Target, the HTH-type transcriptional regulator TtuA from Alphaproteobacteria: MSRLPPLRLLTTFETVSRLGSMREAATRLNVTQPAVTQALKALEEHVGAPLIDRTTRPARLTEAGQQLARATRDGLDLIADTIEEIRISAGLEEQRLTVACTIGMATYWLMPRLTDFYARYPDVMVNVQVPPTDLPAISQGTDLVLRYGAGNWNDGETTKLFDETVCPVGRPALVERLLASGEGLAQAPLIHVRSTETRHWAGWSDYLTLRGLGKPGSAGQTFDNYVQAVQATLDTRGLMLGWYSITDGLVTDGSLVHWPEGALDLGTGYYATVNPNGAQKAAVKAFVRWLGDMRLALETP

Starting minibinder, 81 residues: SDFSIFARLFALFAKDGNLNFSFLYRILKKLATGDDSGERMLRRVVRRNSDMSEEEFEKLLKAVRRFAKRMFRRFFRRFRR

The two are predicted to dock like this:
């Protein structure tokens, strides 16, 4: 006798367990009620213990039945999920979309909006790729890149999504305390983000210089990426430089506030560049159309 | 906030910088619509990718379920137009 019973016995038991009725299970499985009863008895014989307590009305699972029902449900769900992943992965290249961007962009701008995209295009398999650099680029296996800059790349068709702005942000109570203290922004506890590119993203030193506010003090902390910096800022560890693509949602929902009169326009923006090697793919065309709809919404006052 | 939830979901679901968003979306939809397989799917991902305690998982599940319900309500409003 194999270690497992026939799968039919387990699926019959799971269905009875979920529906709470042998009659309903028989209907769902398109079999007779005696066939359901027989399957349950065969399963109990295989297990060597009762799984259903028939002394109650309605019948209930025994302790062993509850244990097996949980294990069976979890196992069947895993198998079903795996089959579905295989079907999605075996889909045509036309339905695959790989978007590259920084972790900050992925987390705070793209992923919140991707739920709308996927609701419209549920057959598209969406992969979000986050390379280890601050400057994602078109590469083999990437259909589209979202990146910050001046928009002067020539590796594919490029469309501006929005102008980027920078403004110090922090928890409301911290900003209020710092303003009330009268000490300057340079002396605040500043949260820095390490960059692998010297002049791509403005840092606190650049920002303070452009504002005529001196040099940053020594009270700050440095993090490897904007997700970590945002988390530290939410934990009231200091002020960070907020970028529209990273912090706008957090300011809108009241988790963070802008430093008053702190906004600075650096003449840069966020852009989408389509890899020319895959530009005709249905998934890419769908995403570009969706980005166009999003861009119009962002530009509407 | 919803953005904190996205950061946590990225940390749990991404593998080598790659996030299968279609898989994440399916879990979120199940959680929003009351399909109890959504909780089981999320639990498997969490157990595979973290050592989160059961208490921490229950807090996460509650937060993700609320987030998913808000997300799919806004989606329906946008399609009503």
């Amino acid at each position: 006798m194999s270690r497992l019973p026939p799968l039919r016995l387990l699926t019959t038991f799971e269905t009875v367990s979920r529906l709470g009725s042998m009659r309903e299970a028989a209907t769902r499985l398109n079999v007779t009620q005696p066939a359901v009863t027989q399957a349950l008895k065969a399963l109990e014989e295989h297990v060597g213990a009762p799984l259903i307590d028939r002394t109650t009305r309605p019948a209930r699972l025994t302790e062993a039945g509850q244990q097996l029902a949980r294990a069976t449900r979890d196992g069947l769900d895993l198998i079903a999920d795996t089959i579905e992943e295989i079907r999605i992965s075996a889909g045509l290249e036309e339905q695959r979309l790989t978007v590259a961007c920084t972790i900050g962009m992925a987390t705070y701008w793209l992923m919140p909006r991707l739920t709308d995209f996927y609701a419209r295009y549920p057959d598209v398999m969406v992969n979000v790729q986050v390379p280890p650099t601050d400057l994602p680029a078109i590469s083999q296996g990437t259909d589209l890149v979202l990146r910050y800059g001046a928009g002067n790349w020539n590796d594919g068709e490029t469309t501006k999504l929005f102008d980027e702005t920078v403004c110090p942000v922090g928890r409301p109570a911290l900003v209020e305390r710092l303003l009330a203290s009268g000490e300057g922004l340079a002396q605040a506890p500043l949260i820095h983000v390490r960059s692998t590119e010297t002049r791509h993203w403005a840092g606190w030193s650049d920002y303070l210089t452009l504002r005529g506010l001196g040099k940053p003090g020594s009270a700050g902390q440095t993090f490897d990426n904007y997700v970590q910096a945002v988390q530290a800022t939410l934990d009231t560890r200091g002020l960070m430089l907020g970028w529209y693509s990273i912090t706008d949602g957090l300011v809108t929902d009241g988790s963070l506030v802008h430093w008053p009169e702190g906004a600075l326009d650096l003449g840069t923006g966020y852009y989408a560049t389509v890899n020319p090697n895959g530009a005709q793919k249905a998934a890419v065309k769908a995403f570009v159309r969706w980005l166009g709809d999003m861009r119009l919404a962002l530009e509407t006052p | 906030s919803d953005f904190s939830i996205f950061a946590r979901l990225f940390a749990l679901f991404a593998k080598d910088g790659n996030l299968n968003f279609s898989f994440l979306y399916r879990i979120l939809k199940k959680l929003a619509t009351g399909d109890d397989s959504g909780e089981r799917m999320l639990r498997r991902v969490v157990r595979r990718n973290s050592d989160m305690s059961e208490e921490e998982f229950e807090k996460l599940l509650k937060a993700v379920r609320r987030f998913a319900k808000r997300m799919f309500r806004r989606f329906f409003r946008r399609f009503r137009r």

The site centres on a largely nonpolar patch of the target. The binder's first helix lays F3, F6 and F10 along it, near target I103, Y108, M111, P112 and L250. A short binder strand around L19 pairs with the target strand running through V126 and V128, and the second helix sets F21 and Y25 against target L114, T115 and Y118. To one side, binder R26, R40 and R44 form salt bridges with an acidic target helix carrying D74, D77, D81 and E85.

All structures and binding outcomes here come from computer prediction, not from experiment. Each candidate is compared with the template, the best design up to that point, and swaps always refer to binder residues.

The first candidate combines F3→P, R40→K and R44→H, and is predicted to bind more weakly. In the first helix, F3 rests against target Y108, P112, G249 and L250, whereas proline holds no lasting contact. In the third helix, K40 keeps a salt bridge to target D74 but not D77, and H44 trades the bridge to D81 for contact with L78. Lost nonpolar burial is a plausible cause, though the swaps cannot be separated. The template stays.

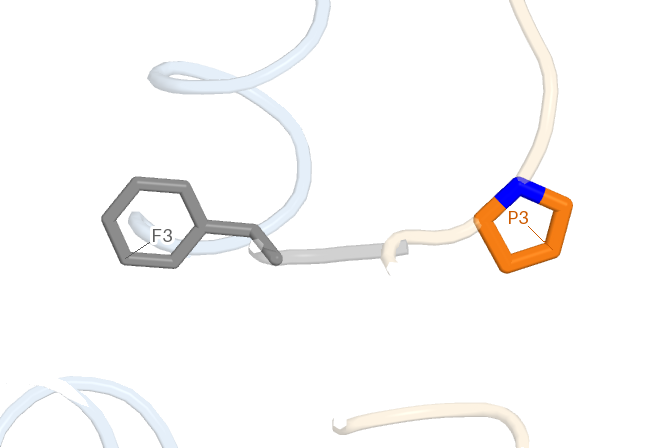
F3→P with the old binder overlaid on the new pose and no target residue near enough to draw; in close-ups, old side chains are gray, new ones orange and target residues blue. The close-ups each come from a single predicted structure, whose polar contacts are dashed; the description keeps to bonds found in a majority of the models.

Making D2→A, F6→I and F10→Y in the first helix is expected to reduce affinity. Position 2 stays off the target. The smaller I6 touches target T107 and M111 but loses P112, while Y10 keeps target I103 and V130 and brings a hydroxyl to these nonpolar neighbours. Either change could be costly, and none of the swaps is kept.

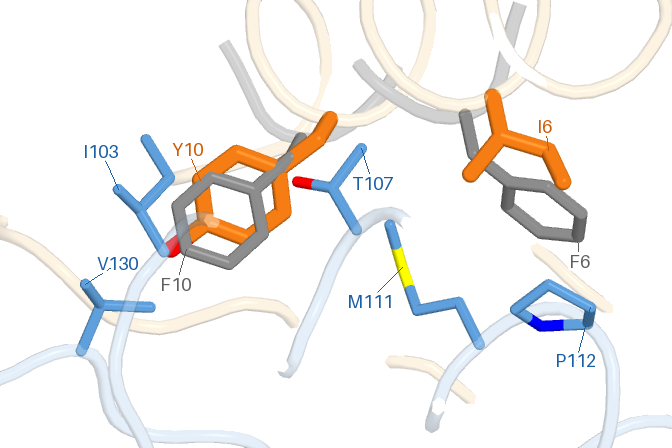
F6→I and F10→Y beside target I103, T107, M111, P112 and V130.

With F75→Y alone, predicted binding is about the same. This fourth-helix phenylalanine only grazes target D116, while tyrosine lies against P112, R113, T115 and D116. The wider contact brings no evident benefit, so the template retains F75.

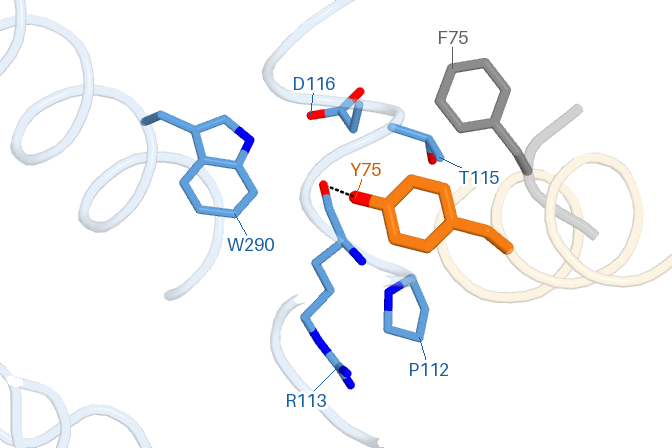
F75→Y near target P112, R113, T115, D116 and W290, with the old binder overlaid on the new pose.

The charge reversal R40→D in the third helix also leaves expected affinity essentially unchanged. Arginine bridges to target D74 and D77 but sits close to the positive R73, and aspartate engages none of them. Elsewhere, binder R26 gains a salt bridge to target E84 and binder N20 a hydrogen bond to target S89. These may compensate, or the original bridges may be worth little in water. The swap is not adopted.

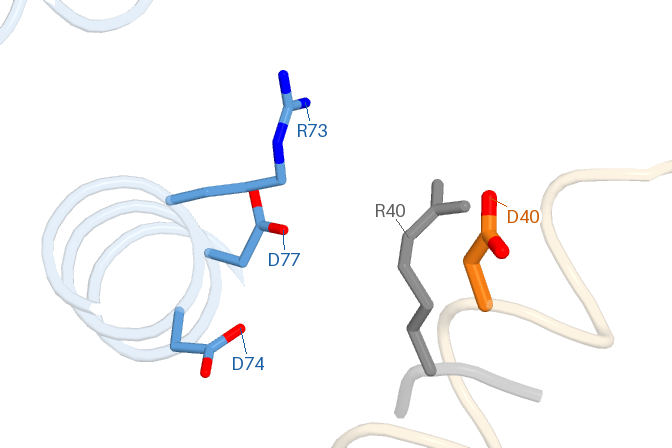
R40→D with target R73, D74 and D77.

A candidate carrying F6→A, N20→S and R40→K is predicted to bind more weakly. Alanine gives up the ring's packing on target M111 and P112 and merely brushes T107 and M111. Strand position 20 remains marginal, and K40 loses its salt bridges while staying near target R73. Since position 40 tolerates even aspartate, the missing ring at 6 is the likelier cause. The template is unchanged.

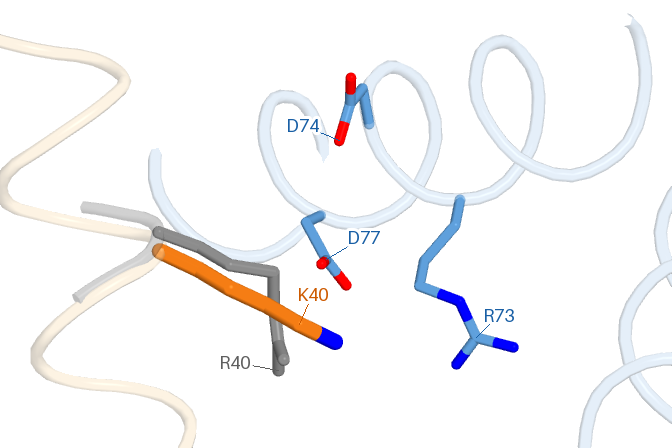
R40→K with target R73, D74 and D77.

Together, S1→N, F3→L and F10→G are expected to reduce affinity and are set aside. The N-terminal residue loses its faint contacts, and L3 reaches only target L250. Glycine removes the ring that covers target I103 and V130, and may also loosen the first helix. Farther along, binder N18 loses its hydrogen bond to target N127 and binder F21 its packing on V126, so the cost may be spread across the interface.

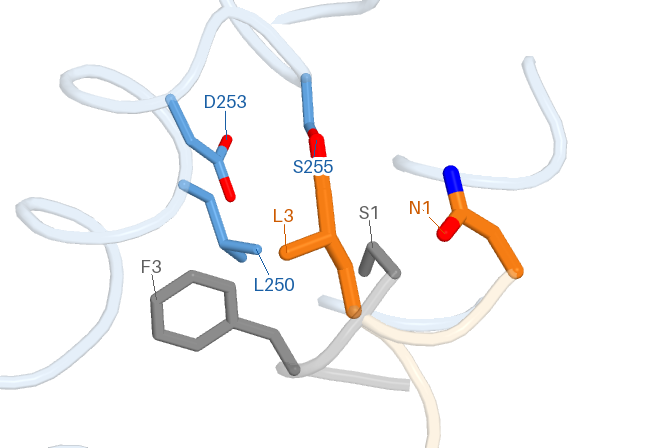
S1→N and F3→L near target L250, D253 and S255, with the old binder overlaid on the new pose.

Weaker binding is also predicted for N18→R, S37→R and R44→A. On the binder strand, R18 lies against target Q129 in place of asparagine's hydrogen bond to N127. In the third helix, R37 turns a glancing contact with target D77 into a salt bridge, while A44 gives up the bridge to D81. The new ion pair apparently fails to offset the losses, and the template stands.

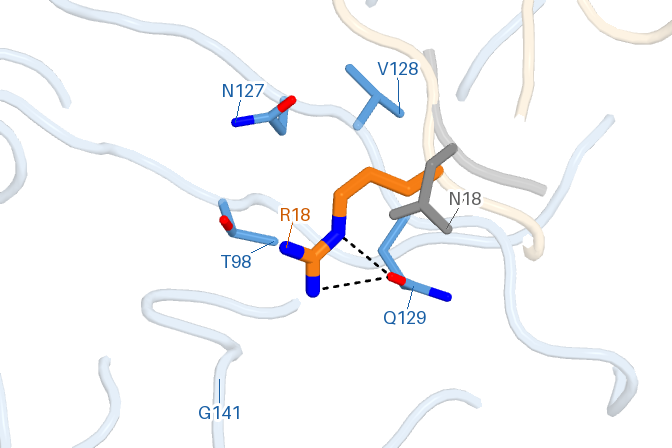
N18→R among target T98, N127, V128, Q129 and G141.

The swaps L24→A, Y25→W and M71→L make little difference to predicted affinity. In the second helix, position 24 loses only a slight touch on target M111, and W25 covers T115 and Y118 as tyrosine does. In the fourth, L71 takes over methionine's contact with target T115. Preserved packing fits the result, and nothing is carried forward.

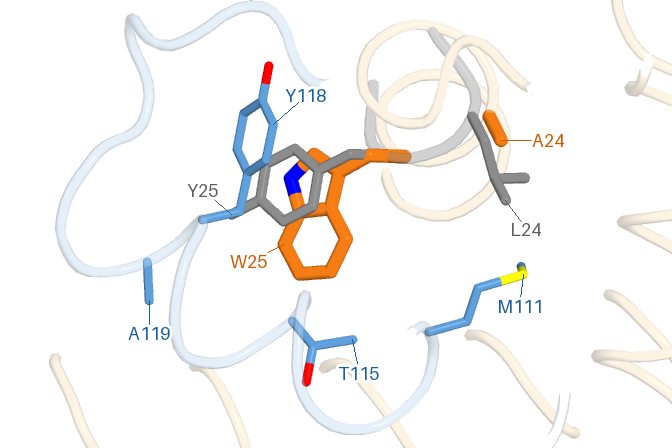
L24→A and Y25→W with target M111, T115, Y118 and A119.

A candidate with F3→L, R44→M and F75→L is expected to bind about as tightly as the template, which stays. L3 holds target Y108, G249 and L250, losing only P112. M44 exchanges the bridge to target D81 for packing on L78, L75 settles against target T115 and D116, and binder R78 gains a bridge to D116. Gains and losses may simply balance.

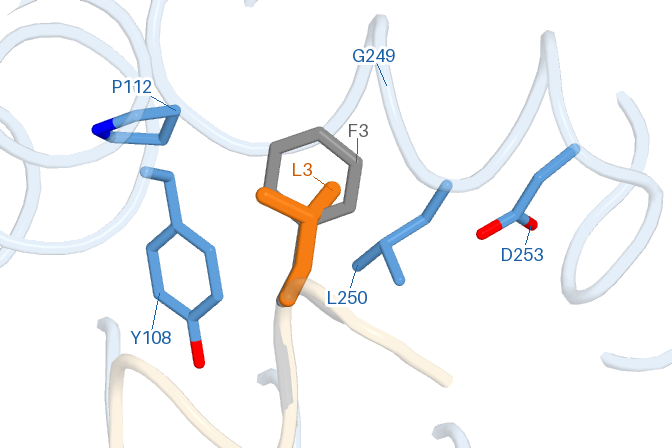
F3→L with target Y108, P112, G249, L250 and D253.

The single swap F6→W is predicted to bind far more tightly. In the first helix, tryptophan keeps phenylalanine's contacts with target M111 and P112 and extends to T115, while binder R40 adds packing on target D77. The larger ring probably fills this nonpolar surface more completely, which agrees with the poorer showing of the candidates carrying isoleucine or alanine here. This design becomes the template.

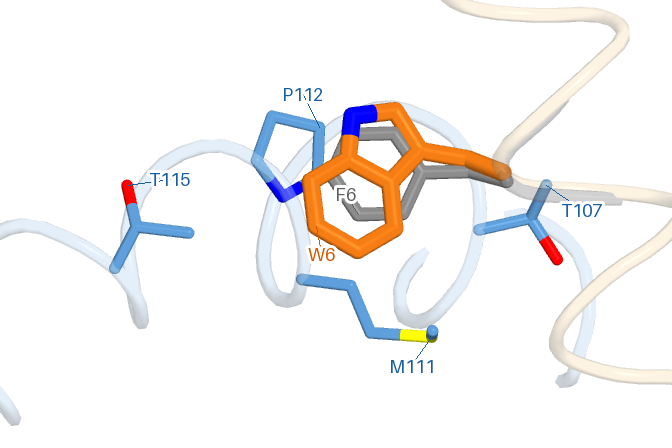
F6→W against target T107, M111, P112 and T115.

On the W6 template, F3→L alone has no clear effect on expected affinity. Leucine again keeps target Y108, G249 and L250 and lets go of P112. This suggests that a sizeable nonpolar side chain is enough here, aromatic or not. F3 remains in the template.

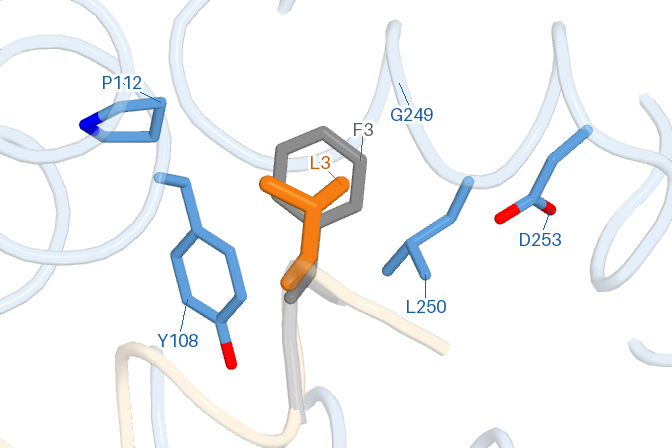
F3→L with target Y108, P112, G249, L250 and D253.

Combining A7→T, L19→T and F21→M is expected to reduce affinity sharply. On the strand, T19 keeps the backbone hydrogen bond to target V128 but loses leucine's packing on M111. M21 still meets target M111, L114 and V126, exchanging T115 for V128, and T7 only skims target I103 and N225. The binder also shifts, pulling its F3 off target Y108, G249 and L250. Weakened packing at the centre may unseat the first helix, but no single swap can be blamed. All three are dropped.

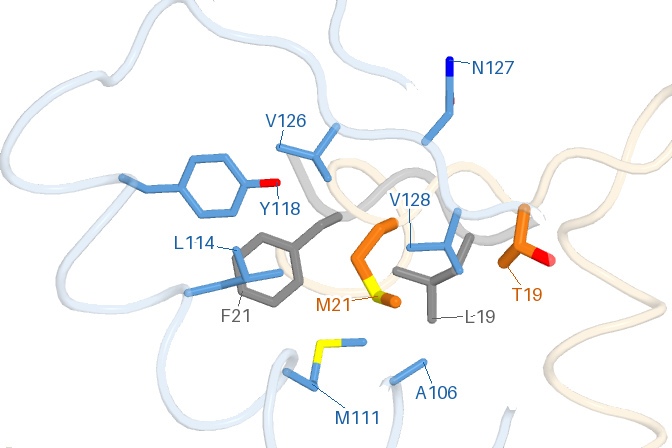
L19→T and F21→M among target A106, M111, L114, Y118, V126, N127 and V128.

Predicted binding holds roughly steady with F23→L, R40→G and R74→K. Position 23 in the second helix hardly reaches target E85 in either form, and position 74 in the fourth makes no stable contact. Glycine at 40 abandons target R73 and D77, while binder R26 gains a bridge to target E85. R40 again looks dispensable, and the template stays.

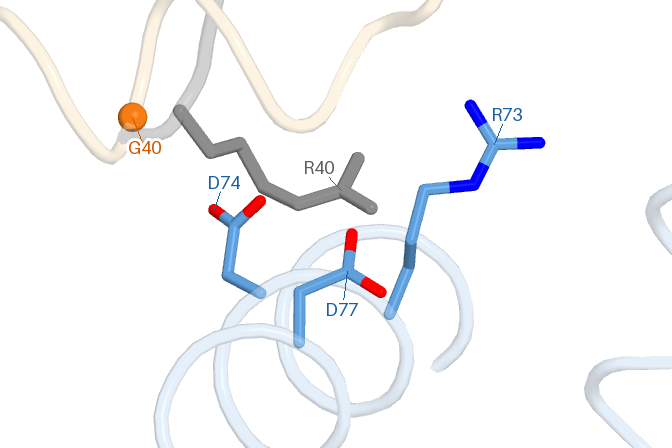
R40→G with target R73, D74 and D77.

The set I5→M, A7→P and F23→Y is expected to enhance affinity. Position 5 stays clear of the target and position 23 remains peripheral. In the first helix, P7 packs against target T107, Y108 and V227, which alanine only brushes. Binder W6 and F10 also gain contact with T107, although binder F3 loses Y108. Proline often disrupts helices, but this near the N-terminus it may be accommodated while its ring fills a small gap. That reading is untested by a lone swap, and all three enter the new template.

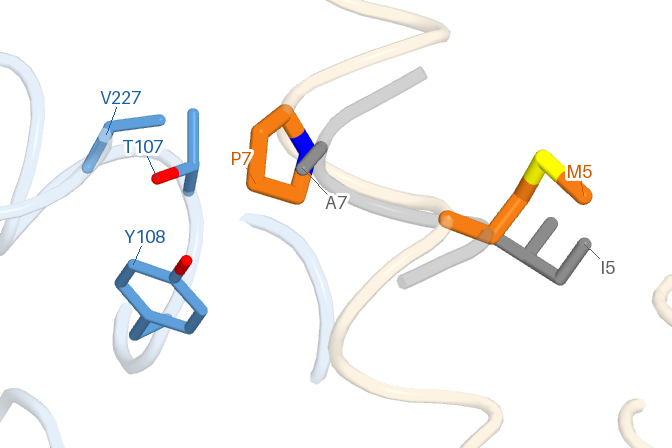
I5→M and A7→P with target T107, Y108 and V227.

With S4→D, P7→A and F10→S in the first helix, the binder is predicted to bind more weakly. Position 4 is marginal before and after, and A7 returns to a light touch on target T107, Y108 and V227. S10 hydrogen bonds to target T107 and keeps M111, but leaves I103 and V130 uncovered. One polar bond seems poor compensation for two lost rings, and the template is retained.

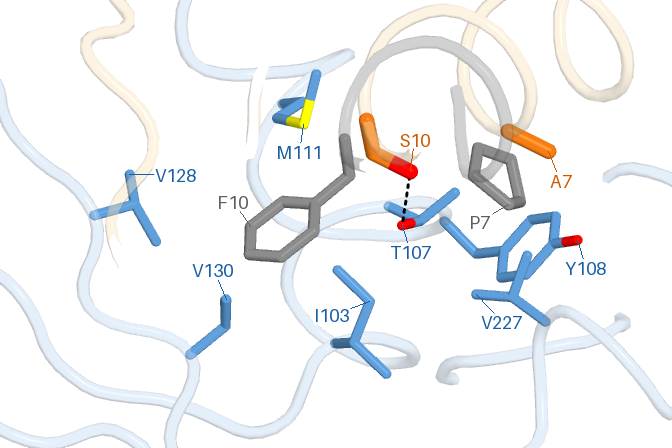
P7→A and F10→S among target I103, T107, Y108, M111, V128, V130 and V227.

S22→T, at the start of the second helix, leaves expected affinity much as it is. Threonine preserves the packing on target Y118 and the hydrogen bond to the V126 backbone, but loses the one to V124. Either small hydroxyl side chain appears to serve, and S22 stays.

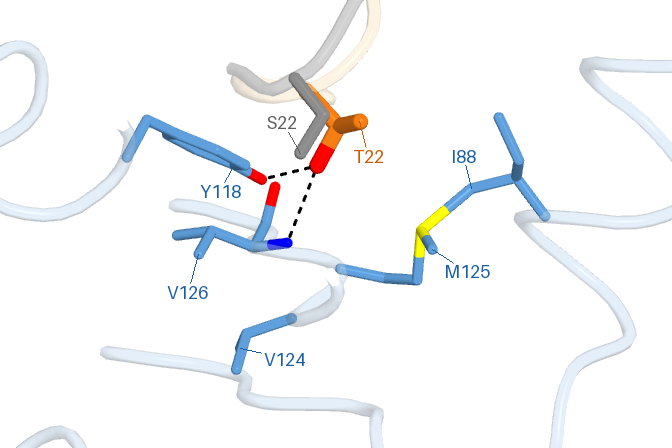
S22→T with target I88, Y118, V124, M125 and V126.

The best design overall carries I5→M, F6→W, A7→P and F23→Y. It has a confidently modelled interface and is predicted to bind far more tightly than the start.

Final sequence: SDFSMWPRLFALFAKDGNLNFSYLYRILKKLATGDDSGERMLRRVVRRNSDMSEEEFEKLLKAVRRFAKRMFRRFFRRFRR

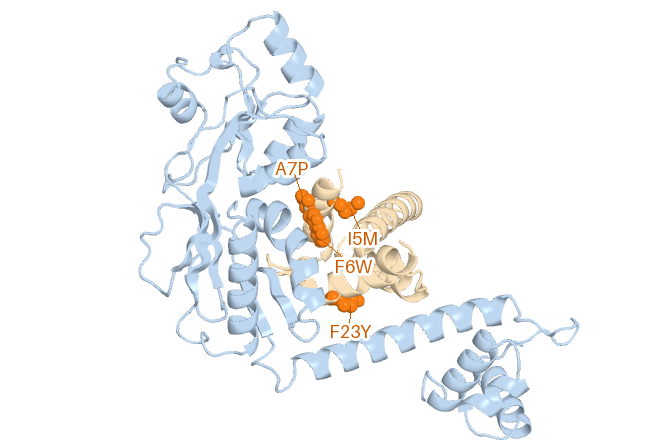
The final complex, with the target pale blue, the binder pale orange and side chains that differ from the start as orange spheres.

For this target, the predictions favor close nonpolar packing from the binder's first helix. The clearest preference is tryptophan at 6, over target T107, M111, P112 and T115. Position 3 takes phenylalanine or leucine against target G249 and L250. Swaps made in groups also point to proline at 7, phenylalanine at 10, and keeping L19 and F21 beside the paired strands, along with N18. Serine or threonine suits 22, and an aromatic ring fits at 25.

The modelled binding gains nothing evident from added salt bridges to the acidic helix or wider contact at 75, and R40 is replaceable. The changes to avoid are those found in candidates with weaker predicted binding: proline at 3, smaller side chains at 6, small or polar ones at 10, and the loss of nonpolar bulk around 19 and 21.